An aspartate in an exposed loop is the landmark of this site on the iron donor protein CyaY, from a Rickettsiales endosymbiont of Stachyamoeba lipophora. The binder is an antibody Fv, with VH and VL each numbered sequentially. Every structure and binding effect here is a prediction, and nothing has been measured.

Target: MQMNVIAKAKEEIEVLFDLIDAYDEYEVDLTQGILYIETDFGSYVINVHEVMQELWVSSPKTGAHHFKFDIIQQQWITAKNKELRELFTTELNIKF

Starting design: VH: EVQLVQSGAEVKKPGESLKISCKGSGYTLTYSSSGWVRQMPGKGLEWMGIIKLGSGSTRYSPSFQGQVTISADKSISTAYLQWSSLKASDTAMYYCARTNGEPKNFQFWGQGTLVTVSS VL: DIQMTQSPSSLSASVGDRVTITCRASQSVLFLLNWYQQKPGKAPKLLIYAADDLQSGVPSRFSGSGSGTDFTLTISSLQPEDFATYYCQQVRRGGLTFGQGTKVEVK

Predicted starting complex, target first:
């Protein structure tokens, strides 16, 4: 079965929602495919950019990040080789 | 040491209102949630709902949505469970519990409040 | 809603036995699964959180494993104080559903 990158991005957003929601510190909301995370240091916005086939993250700590799906590594990676889940591990102090 | 102390046992009649409490002490975490769990005589544990003490954000089990109200007063570290009109089927042990800073789990439990509803 | 089913509902065991209790979710709960012990007349006690993390002060004979839909609590060598009822609990997306419980009794 051929992989659909948009479907994988939506699946990743669902996983992020569920794992981050498990921590009392954060308020999470997933509305119309957009994940919002409220923290005491600002708000995150995570969405799928369908035209670019990217997963976009706006971080209050580090700004905008545009992740492309790396088919070989099966990971979401920026042009600067930053991995999506590592971003959240570092900035939110959560585990995947 | 964290302690959760619940209000005392209640004997009520059907149709009466009731508000029971759960006061925490020794708790230093900025972010925590308080949950309520029912255990009917001889039965298992049933979650009723949970409230984040900081924000007041509340979620209910579908079985209890509209049946009870969960609230909190974070200034005194106290969570509440209330009924507007008790039924005999509300006879049970009611536990409060609180989370720690890990992925949601109930590390801390109150001693339970026995509610008896009979004519 | 995510349903949690424990197996077995009850079991008889002797001190020193290896005891295994399973918990199955109707859909994936990732690793968001806790285990509790409850003795008669007492509040539940947290044993394991996040599927396999042992709570502080809980003896190392207790361990948890699994992810997704299938989870296991293991007591490697049952002790007299371990006769109790055990519950799993899923905590995905604000749900907090308990399994129906497993009673561990003296053989």
């Amino acid at each position: 079965m051929q992989m659909n990158v948009i479907a994988k991005a939506k699946e990743e957003i669902e996983v992020l929602f569920d794992l981050i929601d498990a921590y009392d510190e954060y308020e999470v909301d997933l509305t119309q495919g957009i994940l919002y995370i409220e923290t005491d240091f600002g708000s995150y916005v995570i969405n799928v950019h369908e035209v670019m086939q990217e997963l976009w993250v706006s971080s209050p700590k580090t700004g905008a990040h545009h992740f492309k799906f790396d088919i070989i590594q099966q990971q979401w990676i920026t042009a600067k080789n930053k991995e999506l889940r590592e971003l959240f591990t570092t900035e939110l102090n959560i585990k995947f | 040491e964290v302690q959760l102390v619940q209000s005392g046992a209640e004997v009520k009649k059907p149709g009466e209102s009731l508000k029971i409490s759960c006061k925490g002490s020794g708790y230093t975490l900025t972010y925590s949630s308080s949950g309520w769990v029912r255990q009917m005589p001889g039965k298992g544990l049933e979650w009723m709902g949970i409230i984040k003490l900081g924000s007041g954000s509340t979620r209910y089990s579908p079985s209890f949505q509209g049946q009870v109200t969960i609230s909190a007063d974070k200034s005194i570290s106290t969570a509440y469970l209330q009924w507007s009109s008790l039924k005999a089927s509300d006879t049970a042990m009611y536990y409060c519990a609180r989370t720690n800073g890990e992925p949601k789990n109930f590390q801390f439990w109150g001693q339970g409040t026995l509610v008896t509803v009979s004519s | 809603d995510i349903q949690m089913t424990q197996s077995p509902s009850s079991l008889s065991a002797s001190v020193g036995d290896r005891v295994t209790i399973t918990c199955r979710a109707s859909q994936s709960v990732l690793f968001l699964l806790n285990w509790y012990q409850q003795k008669p007349g007492k509040a539940p006690k947290l044993l394991i959180y996040a599927a396999d993390d042992l709570q502080s002060g809980v003896p190392s004979r207790f361990s948890g494993s699994g992810s997704g839909t299938d989870f296991t609590l293991t007591i490697s060598s049952l002790q007299p104080e371990d006769f109790a009822t055990y519950y799993c609990q899923q905590v995905r997306r604000g749900g907090l559903t308990f399994g129906q419980g497993t009673k561990v009794e003296v053989k």

That aspartate, Asp24, takes hydrogen bonds from VH Ser33 and Thr99 and a salt bridge from VH Lys104. Around it lie more acidic target residues, while Leu19, Ala22 and Phe96 offer VL a nonpolar patch. Each trial mutates the incumbent, the best design so far.

## Trial 1: VL 30

Problem: Is isoleucine in place of VL Leu30 a predicted improvement?

Solution: No, it's on par, and the incumbent stays. Leucine rests against target Leu19. Isoleucine does too, and also reaches Asp18. Either branched hydrocarbon seems to suit this spot.

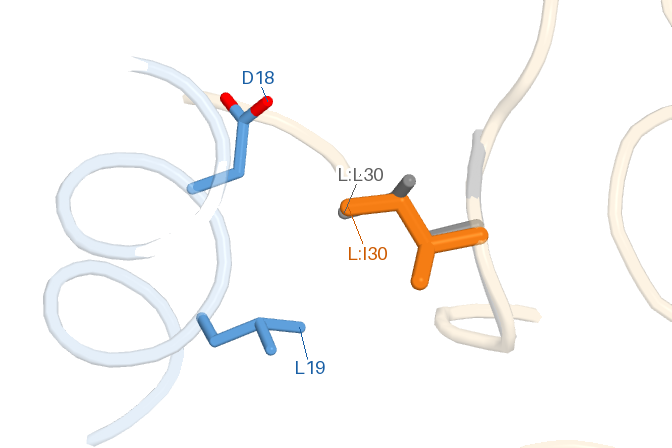
Isoleucine replacing VL Leu30 near target Asp18 and Leu19, with old side chains gray, new ones orange and target residues blue. Only one of the repeated predictions is pictured each time, with dashes for its possible hydrogen bonds; a bond that most other predictions lack is treated as absent in the text.

## Trial 2: VH 59

Problem: Lysine in place of VH Arg59: predicted gain, loss or wash?

Solution: A wash, so arginine stays. Its salt bridge to target Asp21 disappears, and the shorter lysine finds no lasting partner. That bridge may contribute little, provided the position stays positive.

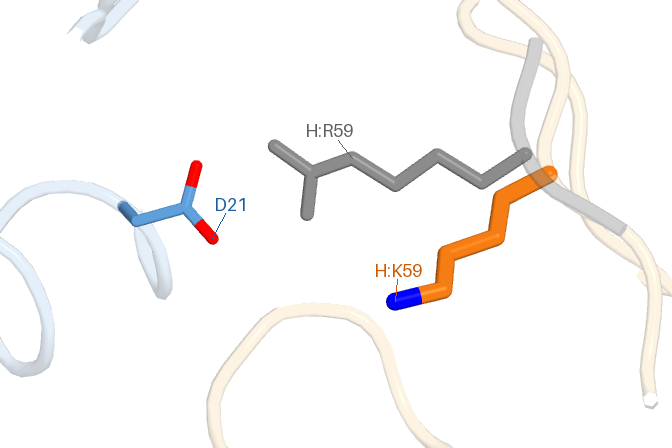
Lysine replacing VH Arg59, with target Asp21.

## Trial 3: VH 101

Problem: With leucine in place of VH Gly101, is predicted binding better or worse?

Solution: Worse. Glycine grazes target Tyr23, leucine grazes Tyr23 and Glu25, and VH Ser33 adds a backbone hydrogen bond to Asp24. These contacts don't explain the drop, though CDR-H3 may need glycine's flexibility.

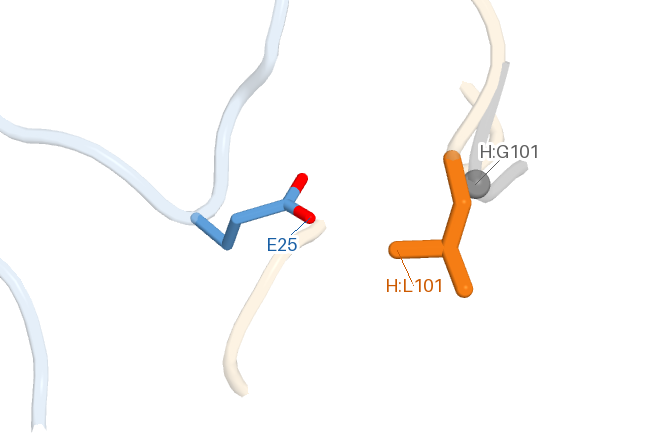
Leucine replacing VH Gly101, with target Glu25.

## Trial 4: VH 52 and 59

Problem: Do arginine in place of VH Lys52 and lysine in place of VH Arg59 improve the prediction?

Solution: No, they're on par and are not kept. Lys52 forms a salt bridge with target Glu27 and a hydrogen bond to the Tyr26 backbone. Arginine keeps the latter but trades Glu27 for Asp21 and Asp24, engaging their side chains and backbones. Lys59 again loses Asp21. Since Lys59 alone changes little, position 52 appears to accept either positive residue.

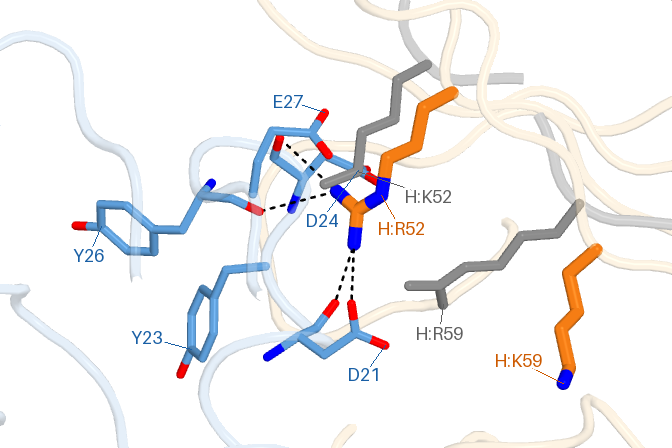
Arginine replacing VH Lys52 and lysine replacing VH Arg59, with target Asp21, Tyr23, Asp24, Tyr26 and Glu27.

## Trial 5: VH 52 and 102

Problem: Tyrosine in place of VH Lys52, valine in place of VH Glu102: gain, loss or wash?

Solution: A large predicted loss. The variant cannot be placed reliably on the target, so its contacts are unknown. Glu102 only brushes target Ala22 and Tyr23, whereas Lys52 pairs with Glu27. Removing that positive charge is the likelier cause, but the mutations are not separated.

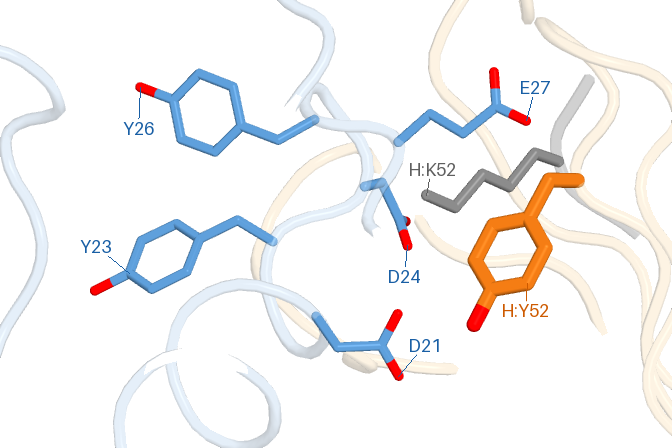
Tyrosine replacing VH Lys52, with target Asp21, Tyr23, Asp24, Tyr26 and Glu27.

## Trial 6: VH 31 and 59

Problem: Is binding better or worse with isoleucine in place of VH Tyr31 and tyrosine in place of VH Arg59?

Solution: Worse, by prediction. Isoleucine still lies against target Asp24 and Glu25 but cannot make tyrosine's hydrogen bond to Asp40. Tyr59 gives up the Asp21 bridge and merely skims Glu27. VH Lys52 switches from Glu27 to Asp21, VH Lys104 loses Asp24, and VL Leu32 leaves Ala22. Either mutation could be responsible.

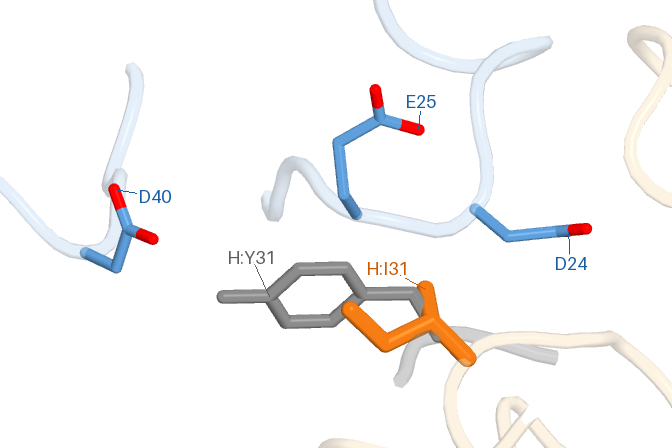
Isoleucine replacing VH Tyr31, with target Asp24, Glu25 and Asp40.

## Trial 7: VL 93

Problem: Is lysine in place of VL Arg93 a predicted improvement?

Solution: Yes, and it becomes the incumbent. Arginine bridges to target Glu14 and Asp18 and leans on Phe17 and Asp18. Lysine keeps only the Asp18 bridge, so the contacts don't account for the gain. Perhaps the slimmer side chain fits more easily beside this helix.

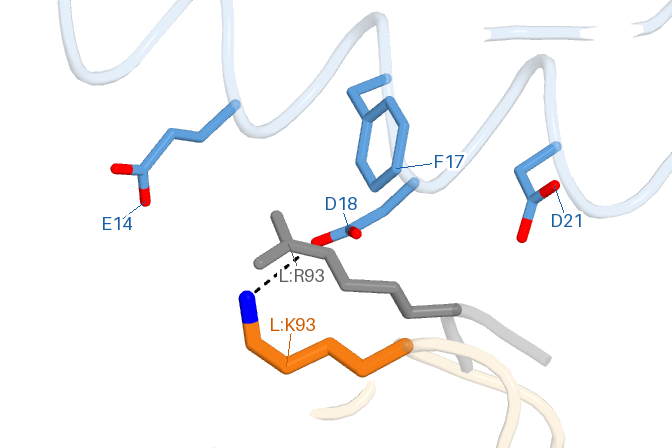
Lysine replacing VL Arg93, with target Glu14, Phe17, Asp18 and Asp21.

## Trial 8: VH 52 and 104, VL 50

Problem: Glutamate in place of VH Lys52, isoleucine in place of VH Lys104, tyrosine in place of VL Ala50: gain, loss or wash?

Solution: A large predicted loss, with no trustworthy binding pose. In the incumbent, the lysines pair with target Glu27 and Asp24, and Ala50 sits against Lys95. Reversing one charge and removing another plausibly repels this acidic surface, though the bulky tyrosine may also interfere.

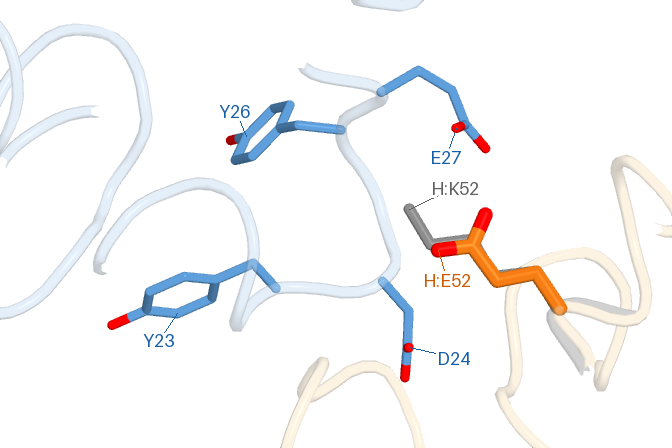
Glutamate replacing VH Lys52, laid onto the earlier design's pose, with target Tyr23, Asp24, Tyr26 and Glu27.

## Trial 9: VL 30

Problem: With lysine in place of VL Leu30, is predicted binding better or worse?

Solution: Far worse. Leucine's contact with target Leu19 vanishes, and lysine makes no stable substitute. Nearby, VL Phe31 loses Phe96, VL Leu32 loses Leu19, and VL Ala50 loses its hydrogen bond to Lys95. With isoleucine tolerated, this position seems to need a hydrophobic side chain, however acidic the wider site.

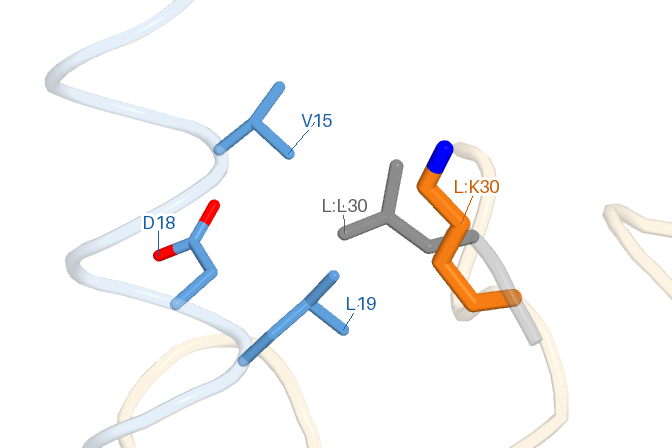
Lysine replacing VL Leu30, with target Val15, Asp18 and Leu19.

## Trial 10: VL 95

Problem: Does proline in place of VL Gly95 improve the prediction?

Solution: No, it's a step backward. Neither residue holds a contact with the target, but the interface shifts. Some packing is gained, while VH Lys52 and Lys104 lose their bridges to target Glu27 and Asp24, and VL Leu32 leaves Ala22. Proline's rigid backbone may reshape CDR-L3 and disturb the fit from a distance.

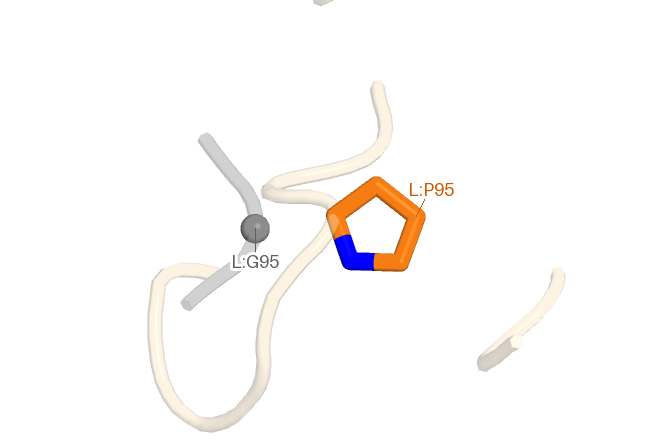
Proline replacing VL Gly95, with no target residue near enough to draw.

## Trial 11: VH 99

Problem: Aspartate in place of VH Thr99: gain, loss or wash?

Solution: A large predicted loss. Threonine's hydroxyl hydrogen-bonds to target Asp24, whereas aspartate puts a negative charge beside it. Repulsion is the natural explanation. Contacts appear elsewhere in VH, but VL Leu32 and Ala50 lose their hold on Ala22 and Lys95.

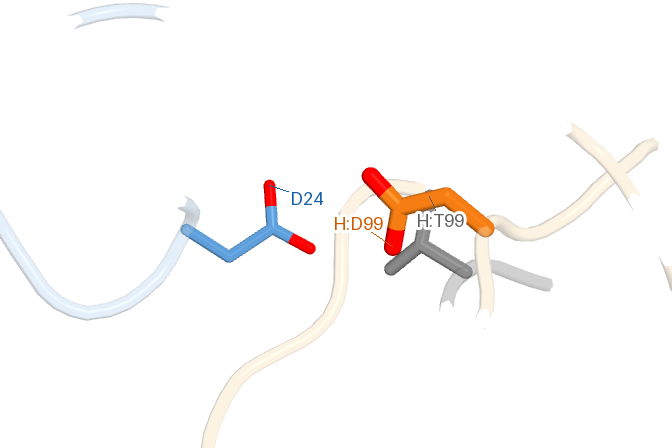
Aspartate replacing VH Thr99, with target Asp24.

## Trial 12: VL 93 and 95

Problem: Is binding better or worse with serine in place of VL Lys93 and proline in place of VL Gly95?

Solution: Far worse, by prediction. Serine scarcely reaches target Asp18, so lysine's salt bridge is gone. Proline again stays clear of the target, and the same contacts to Glu27, Asp24 and Ala22 are lost. Proline alone costs less, which suggests that a long, positive side chain at 93 matters.

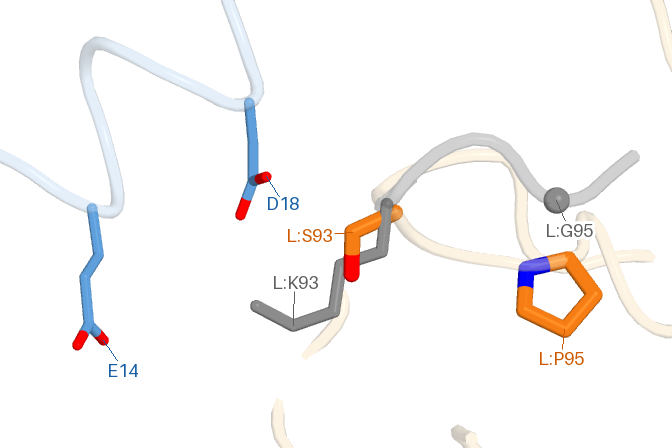
Serine replacing VL Lys93 and proline replacing VL Gly95, with target Glu14 and Asp18.

## Trial 13: VH 31 and 32, VL 50

Problem: Do lysine in place of VH Tyr31, threonine in place of VH Ser32 and methionine in place of VL Ala50 improve the prediction?

Solution: No, they're a step backward. Lys31 forms a salt bridge with target Asp40 and still meets Glu25, but loses tyrosine's packing on Asp24. Thr32, like serine, only brushes Asp24. Met50 touches Lys95 without alanine's backbone hydrogen bond, and VL Phe31 and Asp52 lose Lys95 too. Methionine may crowd that corner, though no mutation is isolated.

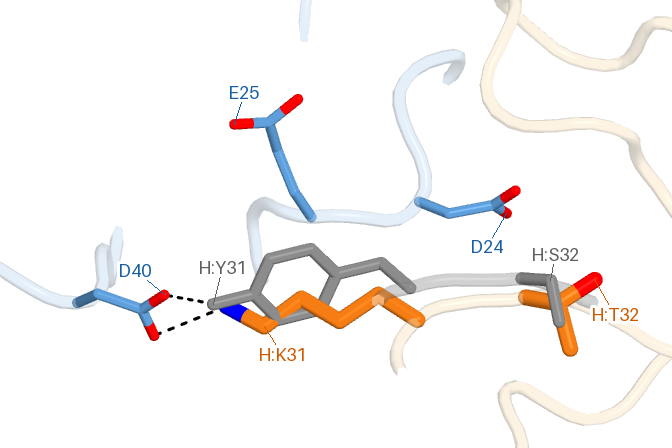
Lysine replacing VH Tyr31 and threonine replacing VH Ser32, with target Asp24, Glu25 and Asp40.

## Trial 14: VH 31 and 55, VL 31

Problem: Phenylalanine in place of VH Tyr31, leucine in place of VH Ser55, tyrosine in place of VL Phe31: gain, loss or wash?

Solution: A predicted loss. The VH mutations remove hydroxyls that bond to target Asp40 and Glu27, leaving only packing, although VH Ser57 picks up Glu27. VL Tyr31 keeps Phe96 but loses Leu19 and Lys95, and VL Ala50 also lets go of Lys95. Each change plausibly mismatches polarity, and their shares are unknown.

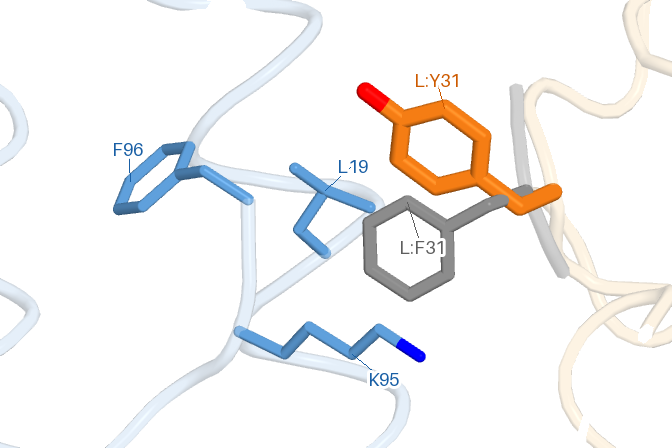
Tyrosine replacing VL Phe31, with target Leu19, Lys95 and Phe96.

## Trial 15: VH 107, VL 31

Problem: Is binding better or worse with aspartate in place of VH Gln107 and isoleucine in place of VL Phe31?

Solution: Better, by prediction, and both join the incumbent. Isoleucine keeps phenylalanine's contacts with target Leu19, Lys95 and Phe96. Position 107 has no stable target contact either way, and VH Ser33 gains a backbone hydrogen bond to Asp24. A snugger hydrophobic fit or an indirect effect on CDR-H3 could be at work.

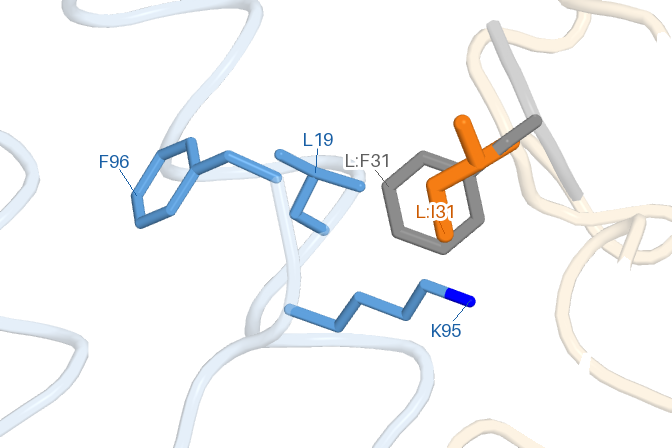
Isoleucine replacing VL Phe31, with target Leu19, Lys95 and Phe96.

## Trial 16: VH 104

Problem: Is arginine in place of VH Lys104 a predicted improvement?

Solution: No, it's on par, and lysine stays. Both make a backbone-to-backbone hydrogen bond with target Ala22. Arginine exchanges the Asp24 salt bridge for packing on Ala22 and a hydrogen bond to the Asp21 backbone, apparently an even trade.

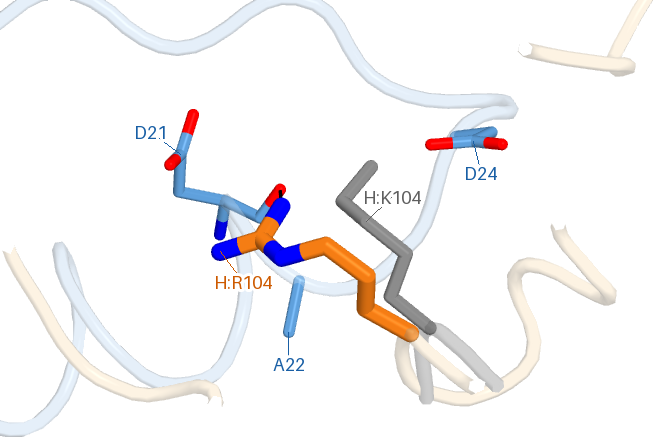
Arginine replacing VH Lys104, with target Asp21, Ala22 and Asp24.

## Trial 17: VH 55, 99 and 103

Problem: Lysine in place of VH Ser55, serine in place of VH Thr99, serine in place of VH Pro103: gain, loss or wash?

Solution: A large predicted loss. Lys55 lies against target Glu27, which serine now only grazes, but forms no salt bridge. Ser99 preserves the hydrogen bond to Asp24. Ser103 trades proline's packing on Tyr23 for a backbone bond to Ala22, while VL Ile31 and Leu32 lose Leu19 and Ala22 respectively. A looser CDR-H3 is one possible cause.

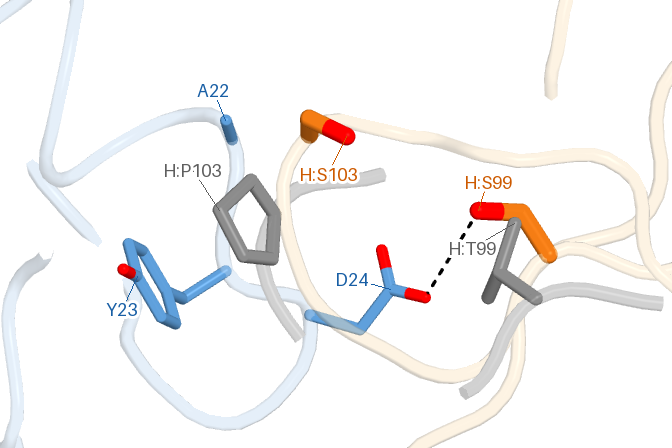
Serines replacing VH Pro103 and Thr99, with target Ala22, Tyr23 and Asp24.

## Trial 18: VH 54, 102 and 104

Problem: Is binding better or worse with lysine in place of VH Gly54, glycine in place of VH Glu102 and arginine in place of VH Lys104?

Solution: Better, by prediction, and all are kept. Lys54 just reaches target Asp40, where glycine had no contact. Gly102 skims Ala22 and Tyr23 as glutamate did. Arg104 bridges to Asp21 instead of Asp24 and holds Ala22. VH Lys52 gains a bridge to Asp21, VL Lys93 gains one to Glu14, and VH Tyr31 packs on Asp40. Arg104 alone is neutral, so the gain probably needs at least one of the others, both of which make the binder more positive.

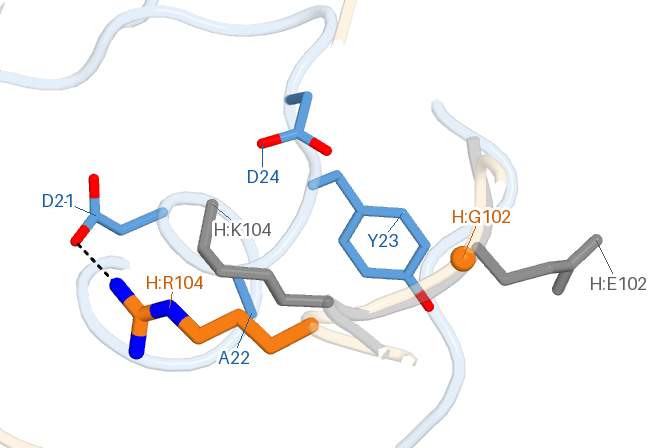
Arginine replacing VH Lys104 and glycine replacing VH Glu102, with target Asp21, Ala22, Tyr23 and Asp24.

## What this target wants

The best design comes from trial 18 and is predicted to bind far better than the start, with a confidently modelled interface. It carries VH Lys54, Gly102, Arg104 and Asp107, plus VL Ile31 and Lys93.

Final design: VH: EVQLVQSGAEVKKPGESLKISCKGSGYTLTYSSSGWVRQMPGKGLEWMGIIKLKSGSTRYSPSFQGQVTISADKSISTAYLQWSSLKASDTAMYYCARTNGGPRNFDFWGQGTLVTVSS VL: DIQMTQSPSSLSASVGDRVTITCRASQSVLILLNWYQQKPGKAPKLLIYAADDLQSGVPSRFSGSGSGTDFTLTISSLQPEDFATYYCQQVRKGGLTFGQGTKVEVK

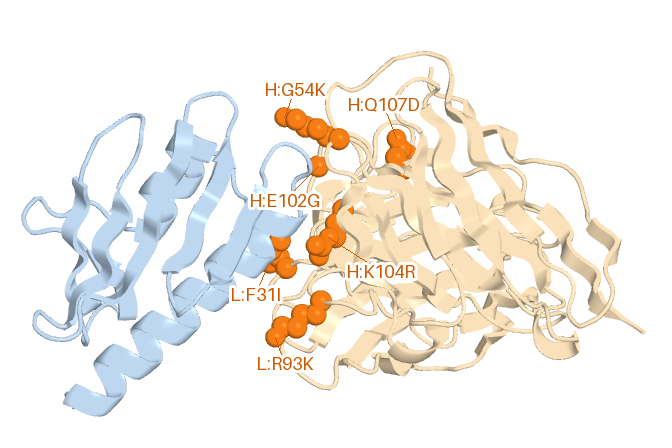
The final complex, with the target pale blue, the binder pale orange and side chains that differ from the start as orange spheres.

The predictions favor positive side chains facing the target's acids: VH 52, 59 and 104 around Asp21, and VL 92 and 93 by Asp18 and Glu14, with lysine preferred at 93. Target Asp24 suits the neutral hydroxyls of VH Ser33 and Thr99. VH Tyr31, bonded to Asp40, and VH Pro103, against Tyr23, look worth keeping, though they were only changed in combinations.

On the nonpolar patch around target Leu19, Ala22 and Phe96, the predictions favor branched hydrophobic residues at VL 30, 31 and 32. Target Lys95 is met by a small VL Ala50 and the acidic VL Asp52 and Asp53.

They disfavor an acid at VH 99, lysine at VL 30, leucine at VH 101 and proline at VL 95, and probably any loss of positive charge at VH 52. Added charge seems to help only where it matches the local surface.